Target, WhiB (transcriptional regulator, possibly a single domain of it): MFTEELRVRDPWKQYANCLGVDPDLFFPERGASTKEAKRVCGACVVRSECLEYALANGEKFGIWGGMSERERRRVRRERAEARREASESATA
Starting binder, a nanobody: QVQLQESGGGLVQAGGSLRLTCALSERIFDDYSMGWFRQPPGKEREFVASLRGSIDRTHYTDSVKGRFTISRDNAENTLYLQMNSLKTEDTAVYYCAATDIFTRFREEYVKYWGQGTQVTVSS

Co-folded model of the target and the binder:
């Protein structure tokens, strides 16, 4: 039993605050301010889903879930560290 | 697996019209921006038109503004490119393309490509 509803891929996307905004805002040129893009993301009810989507897809450029490329790299490092610490505790 | 299939290309005289169709294997207009690129003979592939499906916002390259219209039909799950007042310079292979709805519609962000349909405009 399959239904067409089971094929909806990312239903959270329809609630994103940035859909009415020019995508270029979220892909600033080198050295340009990210302040306005982050403000738009800050008001987004699906900010967490957007961030996880970008992390899972390995998005290298742009502001996703209110986070720059550098900030997302930091999140990945922090999660890898936490995973390693959990593994060390389980073996100790 | 999103599949894109173009049709409607062919040979047409300058000043004529063609309607390109891109059939989609899945309902993706809410998740993706859709559009068209073209590759003229001996040249790099270039942007033609895009549609951000969730809000129906369109963009066109300058050389086709006023002559080409991008549109969609949700019921038929189809993207269109209506090409009017065709010029010999419009001769190219036309590709349907999809990018994530949140990114720019640029070749480097394209996730799914069609196989292309040839449009030849004779003088």
């Amino acid at each position: 039993m399959f239904t067409e509803e089971l094929r909806v891929r990312d239903p959270w996307k329809q609630y994103a605050n940035c859909l009415g905004v020019d995508p270029d805002l979220f892909f600033p040129e080198r050295g340009a301010s990210t302040k306005e893009a982050k403000r738009v993301c800050g008001a987004c009810v699906v900010r967490s889903e957007c961030l996880e989507y970008a992390l899972a897809n390995g998005e290298k450029f742009g502001i996703w879930g209110g986070m720059s490329e550098r900030e997302r790299r930091r999140v990945r490092r922090e999660r890898a560290e936490a995973r390693r610490e959990a593994s060390e505790s389980a073996t100790a | 697996q999103v599949q894109l299939q173009e049709s409607g290309g062919g040979l047409v005289q300058a000043g004529g019209s063609l309607r390109l169709t891109c059939a989609l294997s899945e309902r993706i207009f809410d998740d993706y921006s859709m559009g068209w690129f073209r590759q003229p003979p001996g040249k790099e592939r270039e942007f033609v038109a895009s549609l951000r499906g969730s809000i129906d916002r369109t963009h066109y390259t300058d050389s086709v503004k006023g002559r080409f219209t991008i549109s969609r039909d949700n019921a038929e799950n189809t993207l269109y490119l209506q090409m009017n007042s065709l010029k010999t310079e419009d001769t190219a292979v036309y590709y349907c393309a999809a990018t994530d709805i949140f990114t720019r519609f640029r070749e480097e962000y394209v996730k799914y490509w069609g196989q292309g349909t040839q449009v030849t405009v004779s003088s």

WhiB-family proteins are actinobacterial regulators that carry an iron–sulfur cluster. Residue numbers run sequentially along each chain, so the nanobody numbers follow no antibody scheme. No laboratory affinity measurements stand behind the binding outcomes below; structures and outcomes alike are computed.

The site on the target mixes helices and loops. One edge is basic, with R7, R9 and K13. The middle is greasy, with W12, L19, F27, F61 and W64, and acidic residues D24 and E59 sit nearby. In the starting design, the first reference, binder CDR1 meets the basic edge: E26 forms a salt bridge with target R9, and D31 lies against K13 but also close to the like-charged D10. In CDR2, R52 hydrogen-bonds to the backbone of L19 and V21, and I55 rests on L19. CDR3 does most of the work. Its F102 is buried among W12, K13, A16, C18, L19 and W64, while D100 pairs with K13 and Y53, I101 touches L19, T103 touches F27 and W64, R104 pairs with D24, and Y109 lies on F27 and F61.

The first round makes four replacements in the binder: Y32S in CDR1, R52K and R57I in CDR2, and Y109H in CDR3. As a result of this set, much of the predicted affinity toward the target is lost, and the reference stays. R52 and Y109 both have real work in the reference, whereas Y32 and R57 only graze the target. The model gives no trustworthy placement for the new side chains, so the loss can't be assigned to any one of them.

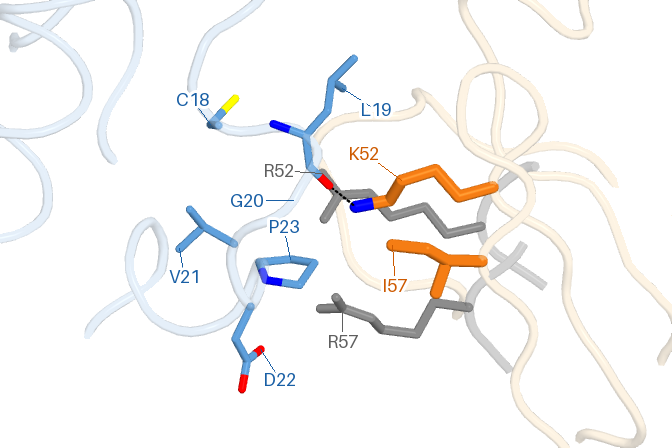
Binder replacements R52K and R57I near target residues L19, G20 and V21, with the old side chains in gray, the new ones in orange and the target's residues in blue. In every panel, a dashed line is a polar contact in that particular model; some don't hold up in repeat predictions, and the text doesn't count them.

The next round pairs R52I in CDR2 with R104Y in CDR3. For the R52I, R104Y variant, the predicted strength of binding shrinks greatly, and the reference is kept. Isoleucine has no polar side-chain group to replace R52's hydrogen bonds to the target backbone, and tyrosine can't carry R104's positive charge to D24. Either loss may contribute, but the variant's pose is too uncertain to show which matters.

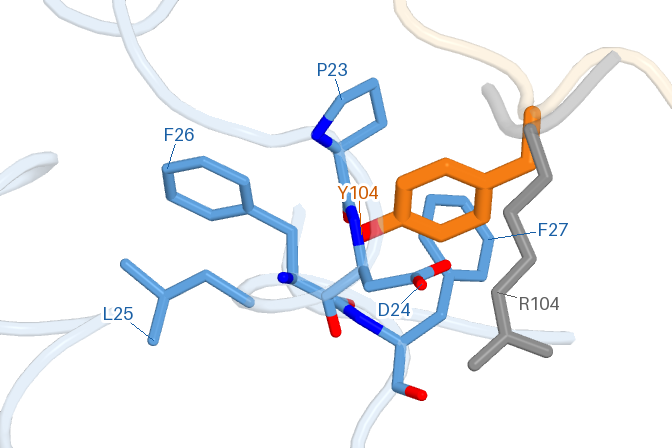
Binder replacement R104Y, laid onto the earlier design's pose, near target residues P23, D24 and F27.

A single replacement follows: T103I, in CDR3. Seemingly, the T103I variant's predicted affinity for the target, compared with that of the reference, is lower, so threonine stays. T103 lies against target F27 and W64. Isoleucine is greasier and would seem to suit those two aromatics, yet the model settles on no reliable pose for it, and the contacts don't explain the drop.

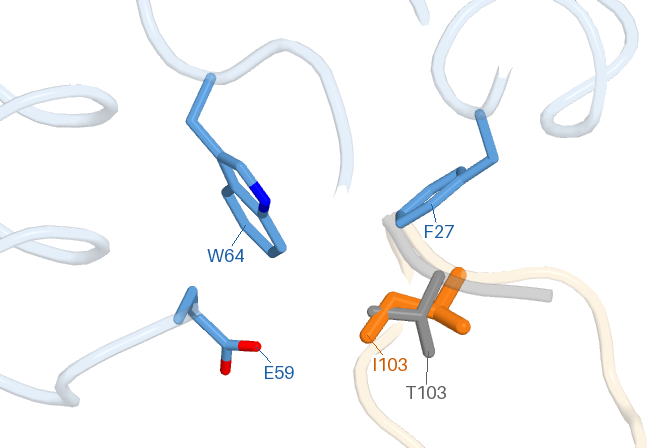
Binder replacement T103I beside target residues F27, E59 and W64.

This round joins D31G in CDR1 to F102D in CDR3. As a result of the two replacements, predicted affinity toward the target is lost by a wide margin, and neither is carried forward. F102 is the most buried binder side chain at the interface, and a charged aspartate probably suits its largely greasy surroundings poorly. Glycine also removes the D31 side chain beside K13, so the pair leaves the blame shared. The new pose is unreliable.

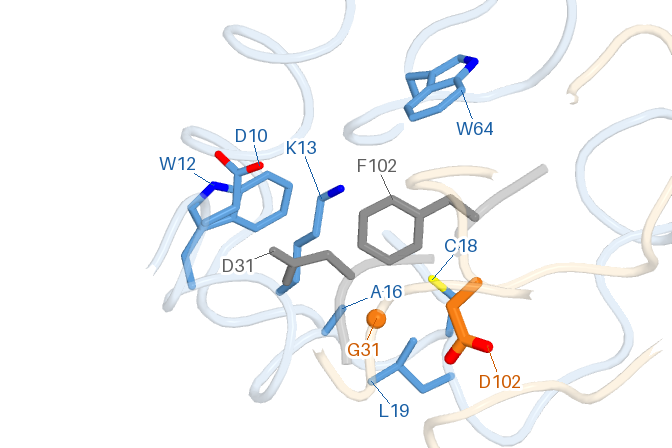
Binder replacements F102D and D31G, laid onto the earlier design's pose, near target residues D10, K13, L19 and W64.

Y32W in CDR1 is tried alone. For the Y32W variant, the predicted strength of binding persists, about level with the reference, which is left unchanged. Y32 merely grazes target R9, and W32 makes no lasting contact with the target at all. With so little at stake, a near-neutral result is unsurprising.

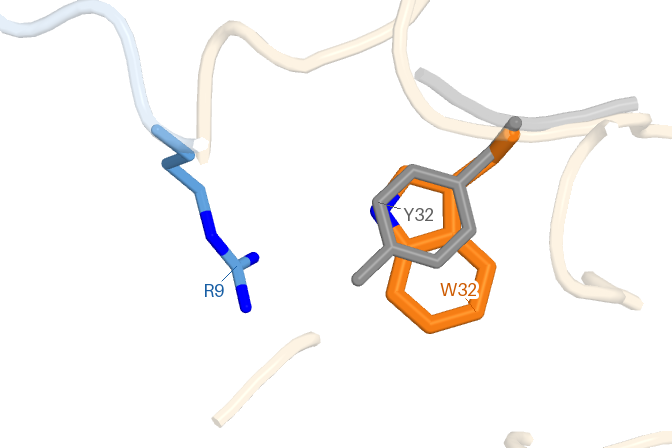
Binder replacement Y32W near target residue R9.

Four replacements come together here: E26W in CDR1, R57Q in CDR2, and D100F and F102Y in CDR3. Seemingly, this variant's predicted affinity for the target, compared with that of the reference, is far lower, and the reference stands. E26W and D100F both remove negative charges that pair with basic target residues, R9 and K13 respectively. F102Y keeps the ring but adds a polar hydroxyl in a mostly greasy pocket. Any of these could hurt, and no dependable pose separates them.

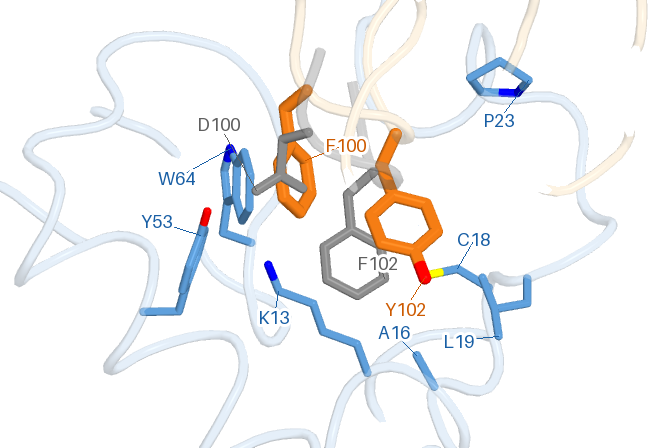
Binder replacements F102Y and D100F near target residues K13, L19, Y53 and W64.

The next pair is R57K in CDR2 and I101G in CDR3. As a result of R57K and I101G, a great deal of predicted affinity toward the target is lost, and the reference holds. R57 only brushes G20 and V21, and lysine keeps its charge. I101 rests on L19, and glycine has no side chain to fill that place, which may be the larger problem. The pair isn't separated, though, and its modelled pose is doubtful.

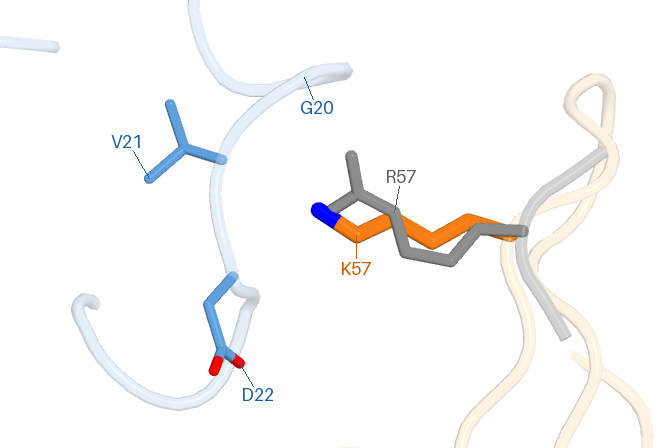
Binder replacement R57K near target residues G20, V21 and D22.

Two CDR3 residues change in this round: D100T and R104S. For the D100T, R104S variant, the predicted strength of binding shrinks sharply, and both original residues remain in the reference. Each replacement swaps a charged side chain for a small neutral one, removing the partner of target K13 in one case and of D24 in the other. That double loss of charge pairing is a plausible cause, although the model can't place the new residues with confidence.

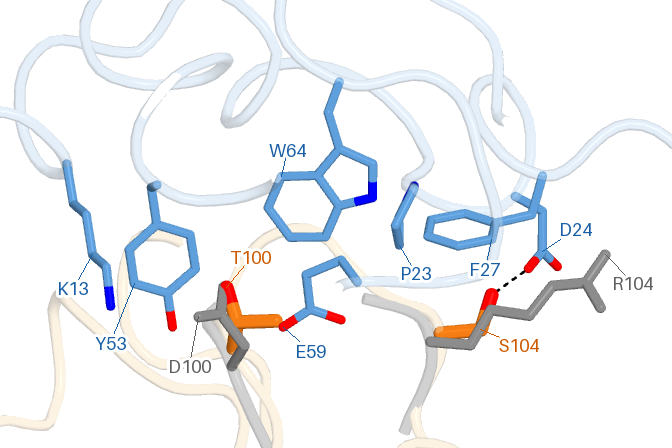
Binder replacements R104S and D100T near target residues K13, D24, F27 and Y53.

D100W is combined with Y112L, also in CDR3. Seemingly, the D100W, Y112L variant's predicted affinity for the target, compared with that of the reference, is much lower, so it goes no further. Y112 has no steady contact with the target, while D100 holds K13 and Y53. Tryptophan is bulky and uncharged, so it can't keep the salt bridge. This points towards D100W without proving it, since Y112 could matter inside the binder and the pose is unclear.

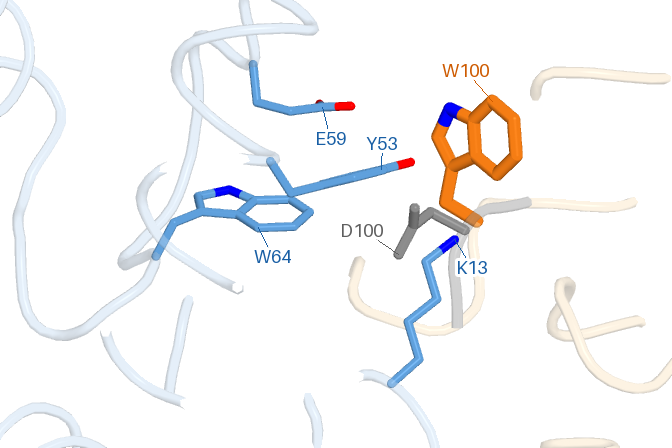
Binder replacement D100W near target residues K13, Y53, E59 and W64.

Four replacements follow: E26D in CDR1, S54L and I55T in CDR2, and T103I in CDR3. As a result of the set, predicted affinity toward the target is gained by a large margin, and this variant becomes the reference. D26 keeps the salt bridge with target R9, and T55 still touches L19. S54 only grazed L19, whereas L54 packs against V8, Q14 and L19. I103 contacts F27 and W64, as T103 did. Elsewhere, D30 now forms a salt bridge with R7 and I28 reaches V8, while D31 gives up K13 and its uneasy place beside D10. The extra greasy contact from L54 may help, but T103I fared worse alone on the starting design, and the gain belongs to the set.

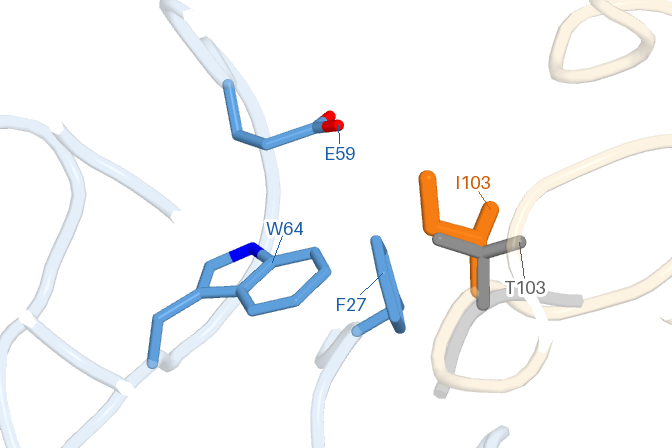
Binder replacement T103I, one of the four in this set, beside target residues F27, E59 and W64.

On the new reference, D30W in CDR1 is paired with D100M in CDR3. For the D30W, D100M variant, the predicted strength of binding shrinks greatly, and the reference stays. D30 now pairs with basic R7, and neither tryptophan nor methionine carries a negative charge. D100 still hydrogen-bonds to Y53, though it now sits close to the like-charged E59. Losing D30's charge and D100's polar contact could both count. No convincing pose tells them apart.

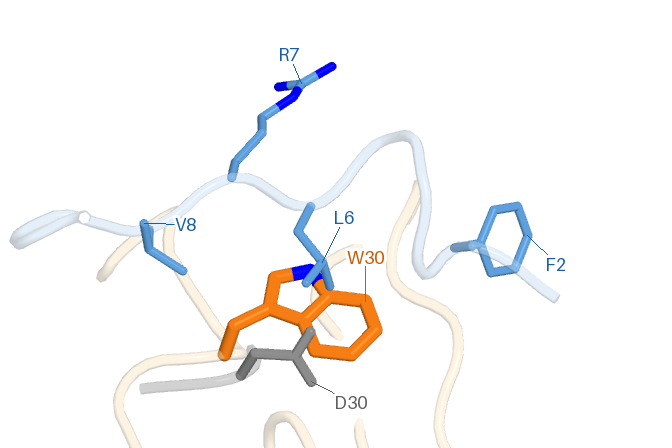
Binder replacement D30W near target residues L6, R7 and V8.

Y32W returns, this time with E107P in CDR3. Seemingly, the Y32W, E107P variant's predicted affinity for the target, compared with that of the reference, is higher, and both replacements are carried forward. Neither W32 nor P107 makes a steady contact with the target. Binder R52 gains a hydrogen bond to the backbone of L19, and D31 loses its packing on V8. These small shifts don't clearly explain the gain. Y32W was about neutral alone on the starting design, but that doesn't isolate E107P here.

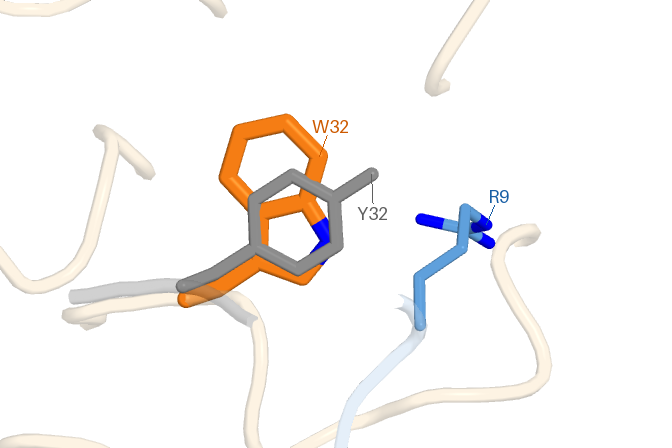
Binder replacement Y32W near target residue R9, from the variant that also carries E107P.

The next four replacements are D26H and D31S in CDR1, T55A in CDR2 and F102Y in CDR3. As a result of this set, most of the ground gained in predicted affinity toward the target appears at risk: the loss is large, and the reference is unchanged. In the reference, D26 pairs with R9, while D31 pairs with both R9 and K13 and hydrogen-bonds to the backbone of R9. Replacing both acids probably weakens the match to this basic edge. T55A and F102Y may add to the damage, and the pose is too uncertain to divide it.

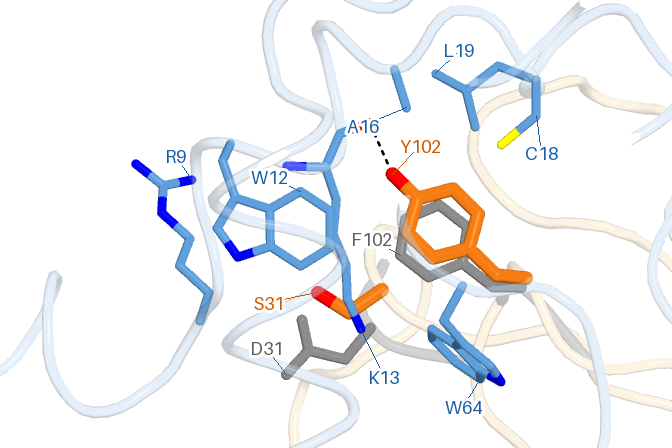
Binder replacements F102Y and D31S near target residues R9, K13, L19 and W64.

Two neighbouring CDR1 residues change: D30I and D31Y. For the D30I, D31Y variant, the predicted strength of binding shrinks, and the reference is kept. This time the new contacts are visible. I30 has no steady partner where D30 held R7, and Y31 packs on R9 and K13 without D31's salt bridges. D26 also loses R9, and I28 loses V8 and R9. D100 regains a salt bridge with K13, but this doesn't appear to compensate for the lost charge pairing.

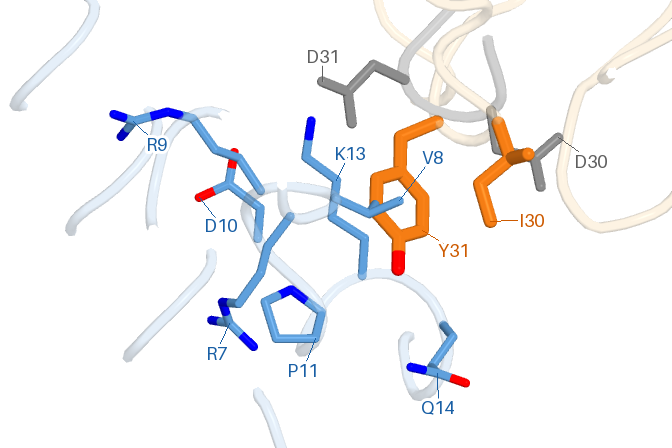
Binder replacements D31Y and D30I near target residues R7, R9 and K13.

Here I28L and D31A in CDR1 join R57M in CDR2 and D100G in CDR3. Seemingly, this variant's predicted affinity for the target, compared with that of the reference, is far lower, and none of the four is kept. I28L is a mild change between greasy residues. The others remove polar groups: D31 pairs with R9 and K13, R57 now hydrogen-bonds to the backbone of G20, and D100 does so to Y53. Their combined loss may explain the fall, but the model offers no firm pose.

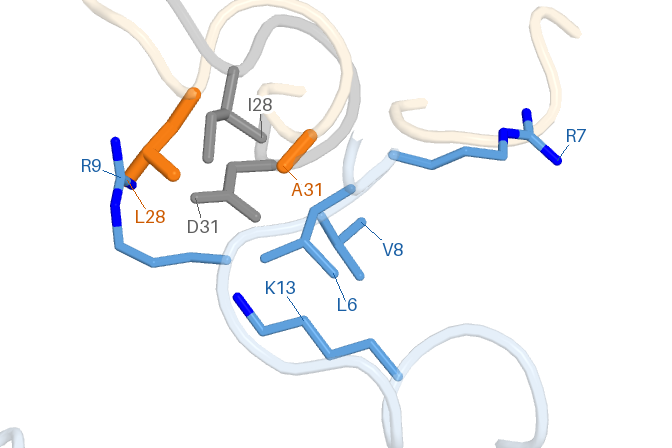
Binder replacements I28L and D31A, laid onto the earlier design's pose, near target residues V8, R9 and K13.

Another set of four combines I28M and D31N in CDR1 with F102S and R106Q in CDR3. As a result, predicted affinity toward the target is lost heavily, and the reference remains. F102 fills the greasy pocket and also touches Y53, and serine is too small and polar to replace it well. D31N and R106Q also remove charges that pair with R9 and K13, and with D24. The pocket is a likely weak point, but not an isolated one, and the new pose is unreliable.

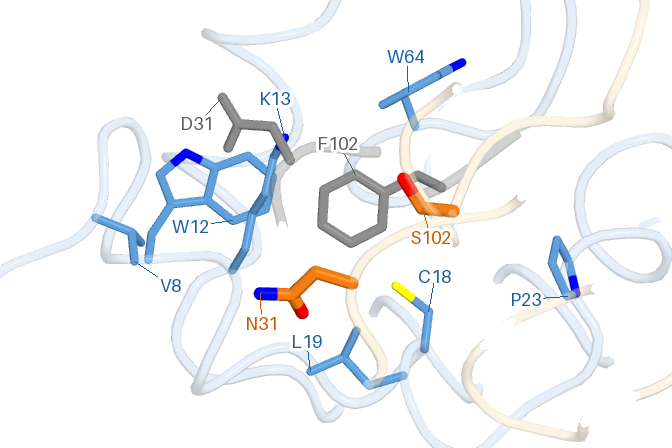
Binder replacements F102S and D31N near target residues W12, K13, L19 and W64.

L54N, in CDR2, is tested alone. For the L54N variant, the predicted strength of binding shrinks greatly, so leucine stays. L54 packs on R7, V8, K13, Q14 and L19, and its backbone also hydrogen-bonds to R7. Asparagine is more polar and probably gives up much of the greasy contact. No confident placement shows what it does instead, but the loss here belongs to this one replacement.

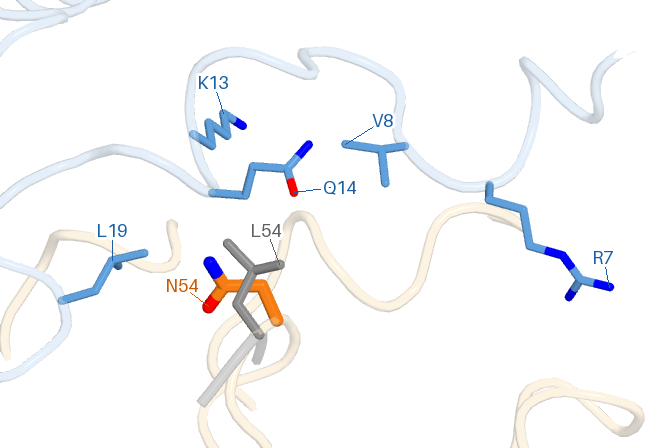
Binder replacement L54N near target residues R7, V8, Q14 and L19.

D26G in CDR1 is combined with T55S in CDR2. Seemingly, the D26G, T55S variant's predicted affinity for the target, compared with that of the reference, is lower, and neither replacement is adopted. G26 can't make the salt bridge with R9, and S55 only skims L19. D30 also loses its salt bridge with R7, I28 leaves V8, and D31 moves back beside D10 and K13. R52 gains a hydrogen bond to the backbone of C18. The weaker charge pairing is a reasonable explanation, though the two replacements aren't separated.

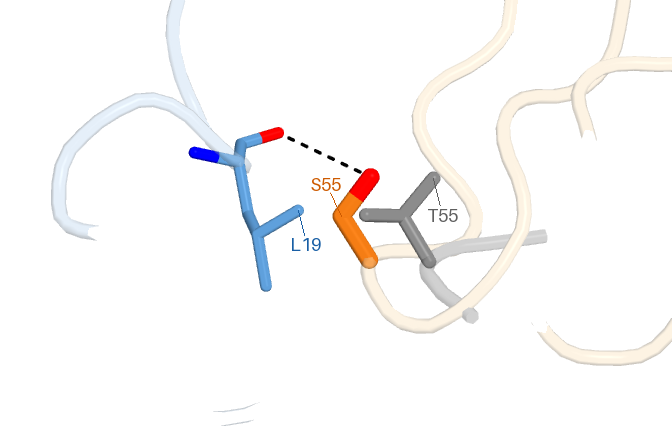
Binder replacement T55S near target residue L19.

R104V, in CDR3, is a single replacement. As a result of R104V, predicted affinity toward the target is gained, and V104 enters the reference. R104 had a salt bridge with D24, a hydrogen bond to the backbone of F27, and packing on both residues. V104 gives up the polar contacts but packs on P23, D24 and F27. Its small greasy side chain may suit P23 and F27 well enough to outweigh the lost charge pair.

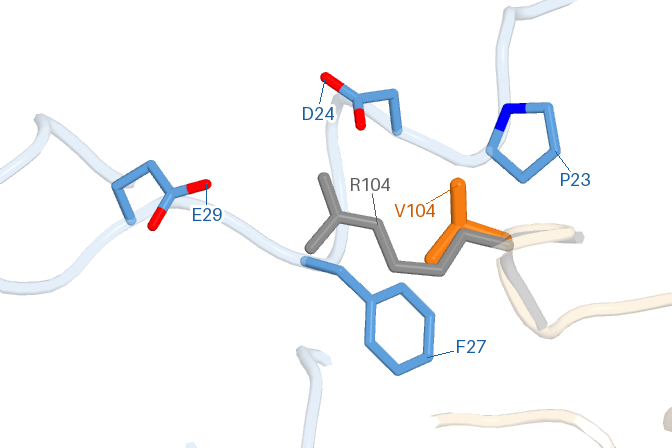
Binder replacement R104V near target residues P23, D24, F27 and E29.

This last reference is the best design overall, predicted to bind far more strongly than the start, with a confidently modelled interface: QVQLQESGGGLVQAGGSLRLTCALSDRIFDDWSMGWFRQPPGKEREFVASLRGLTDRTHYTDSVKGRFTISRDNAENTLYLQMNSLKTEDTAVYYCAATDIFIVFRPEYVKYWGQGTQVTVSS

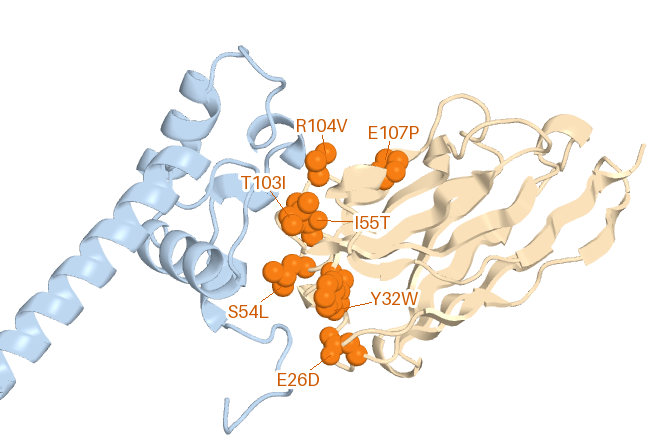
The whole final complex, with the target in pale blue, the binder in pale orange and the side chains that differ from the start as orange spheres.

The predictions favor a binder that meets this target's basic edge with acids and its centre with greasy side chains. In CDR1, that means aspartate at 26, 30 and 31, facing R7, R9 and K13. Every replacement that removes one of these charges accompanies a loss, though always alongside other changes. In CDR2, leucine at 54 has the clearest support, because L54N alone is predicted to be costly. Threonine at 55 is a reasonable choice against L19, and arginine at 52 and 57 can reach the target's backbone, but neither arginine is tested alone.

In CDR3, phenylalanine at 102 fills the central pocket. Aspartate, serine and even tyrosine there all appear in much weaker variants, never alone. Aspartate at 100 is likewise best left in place for its contact with Y53, despite nearby E59. Isoleucine at 101 covers L19. Isoleucine at 103 works in the improved design but not alone in the starting one, so its value seems to depend on context. At 104, valine beats arginine in a direct comparison, while R106 still pairs with D24. The predictions therefore advise against stripping the acids from CDR1, putting polar groups in the F102 pocket or at L54, and assuming that every salt bridge is worth keeping.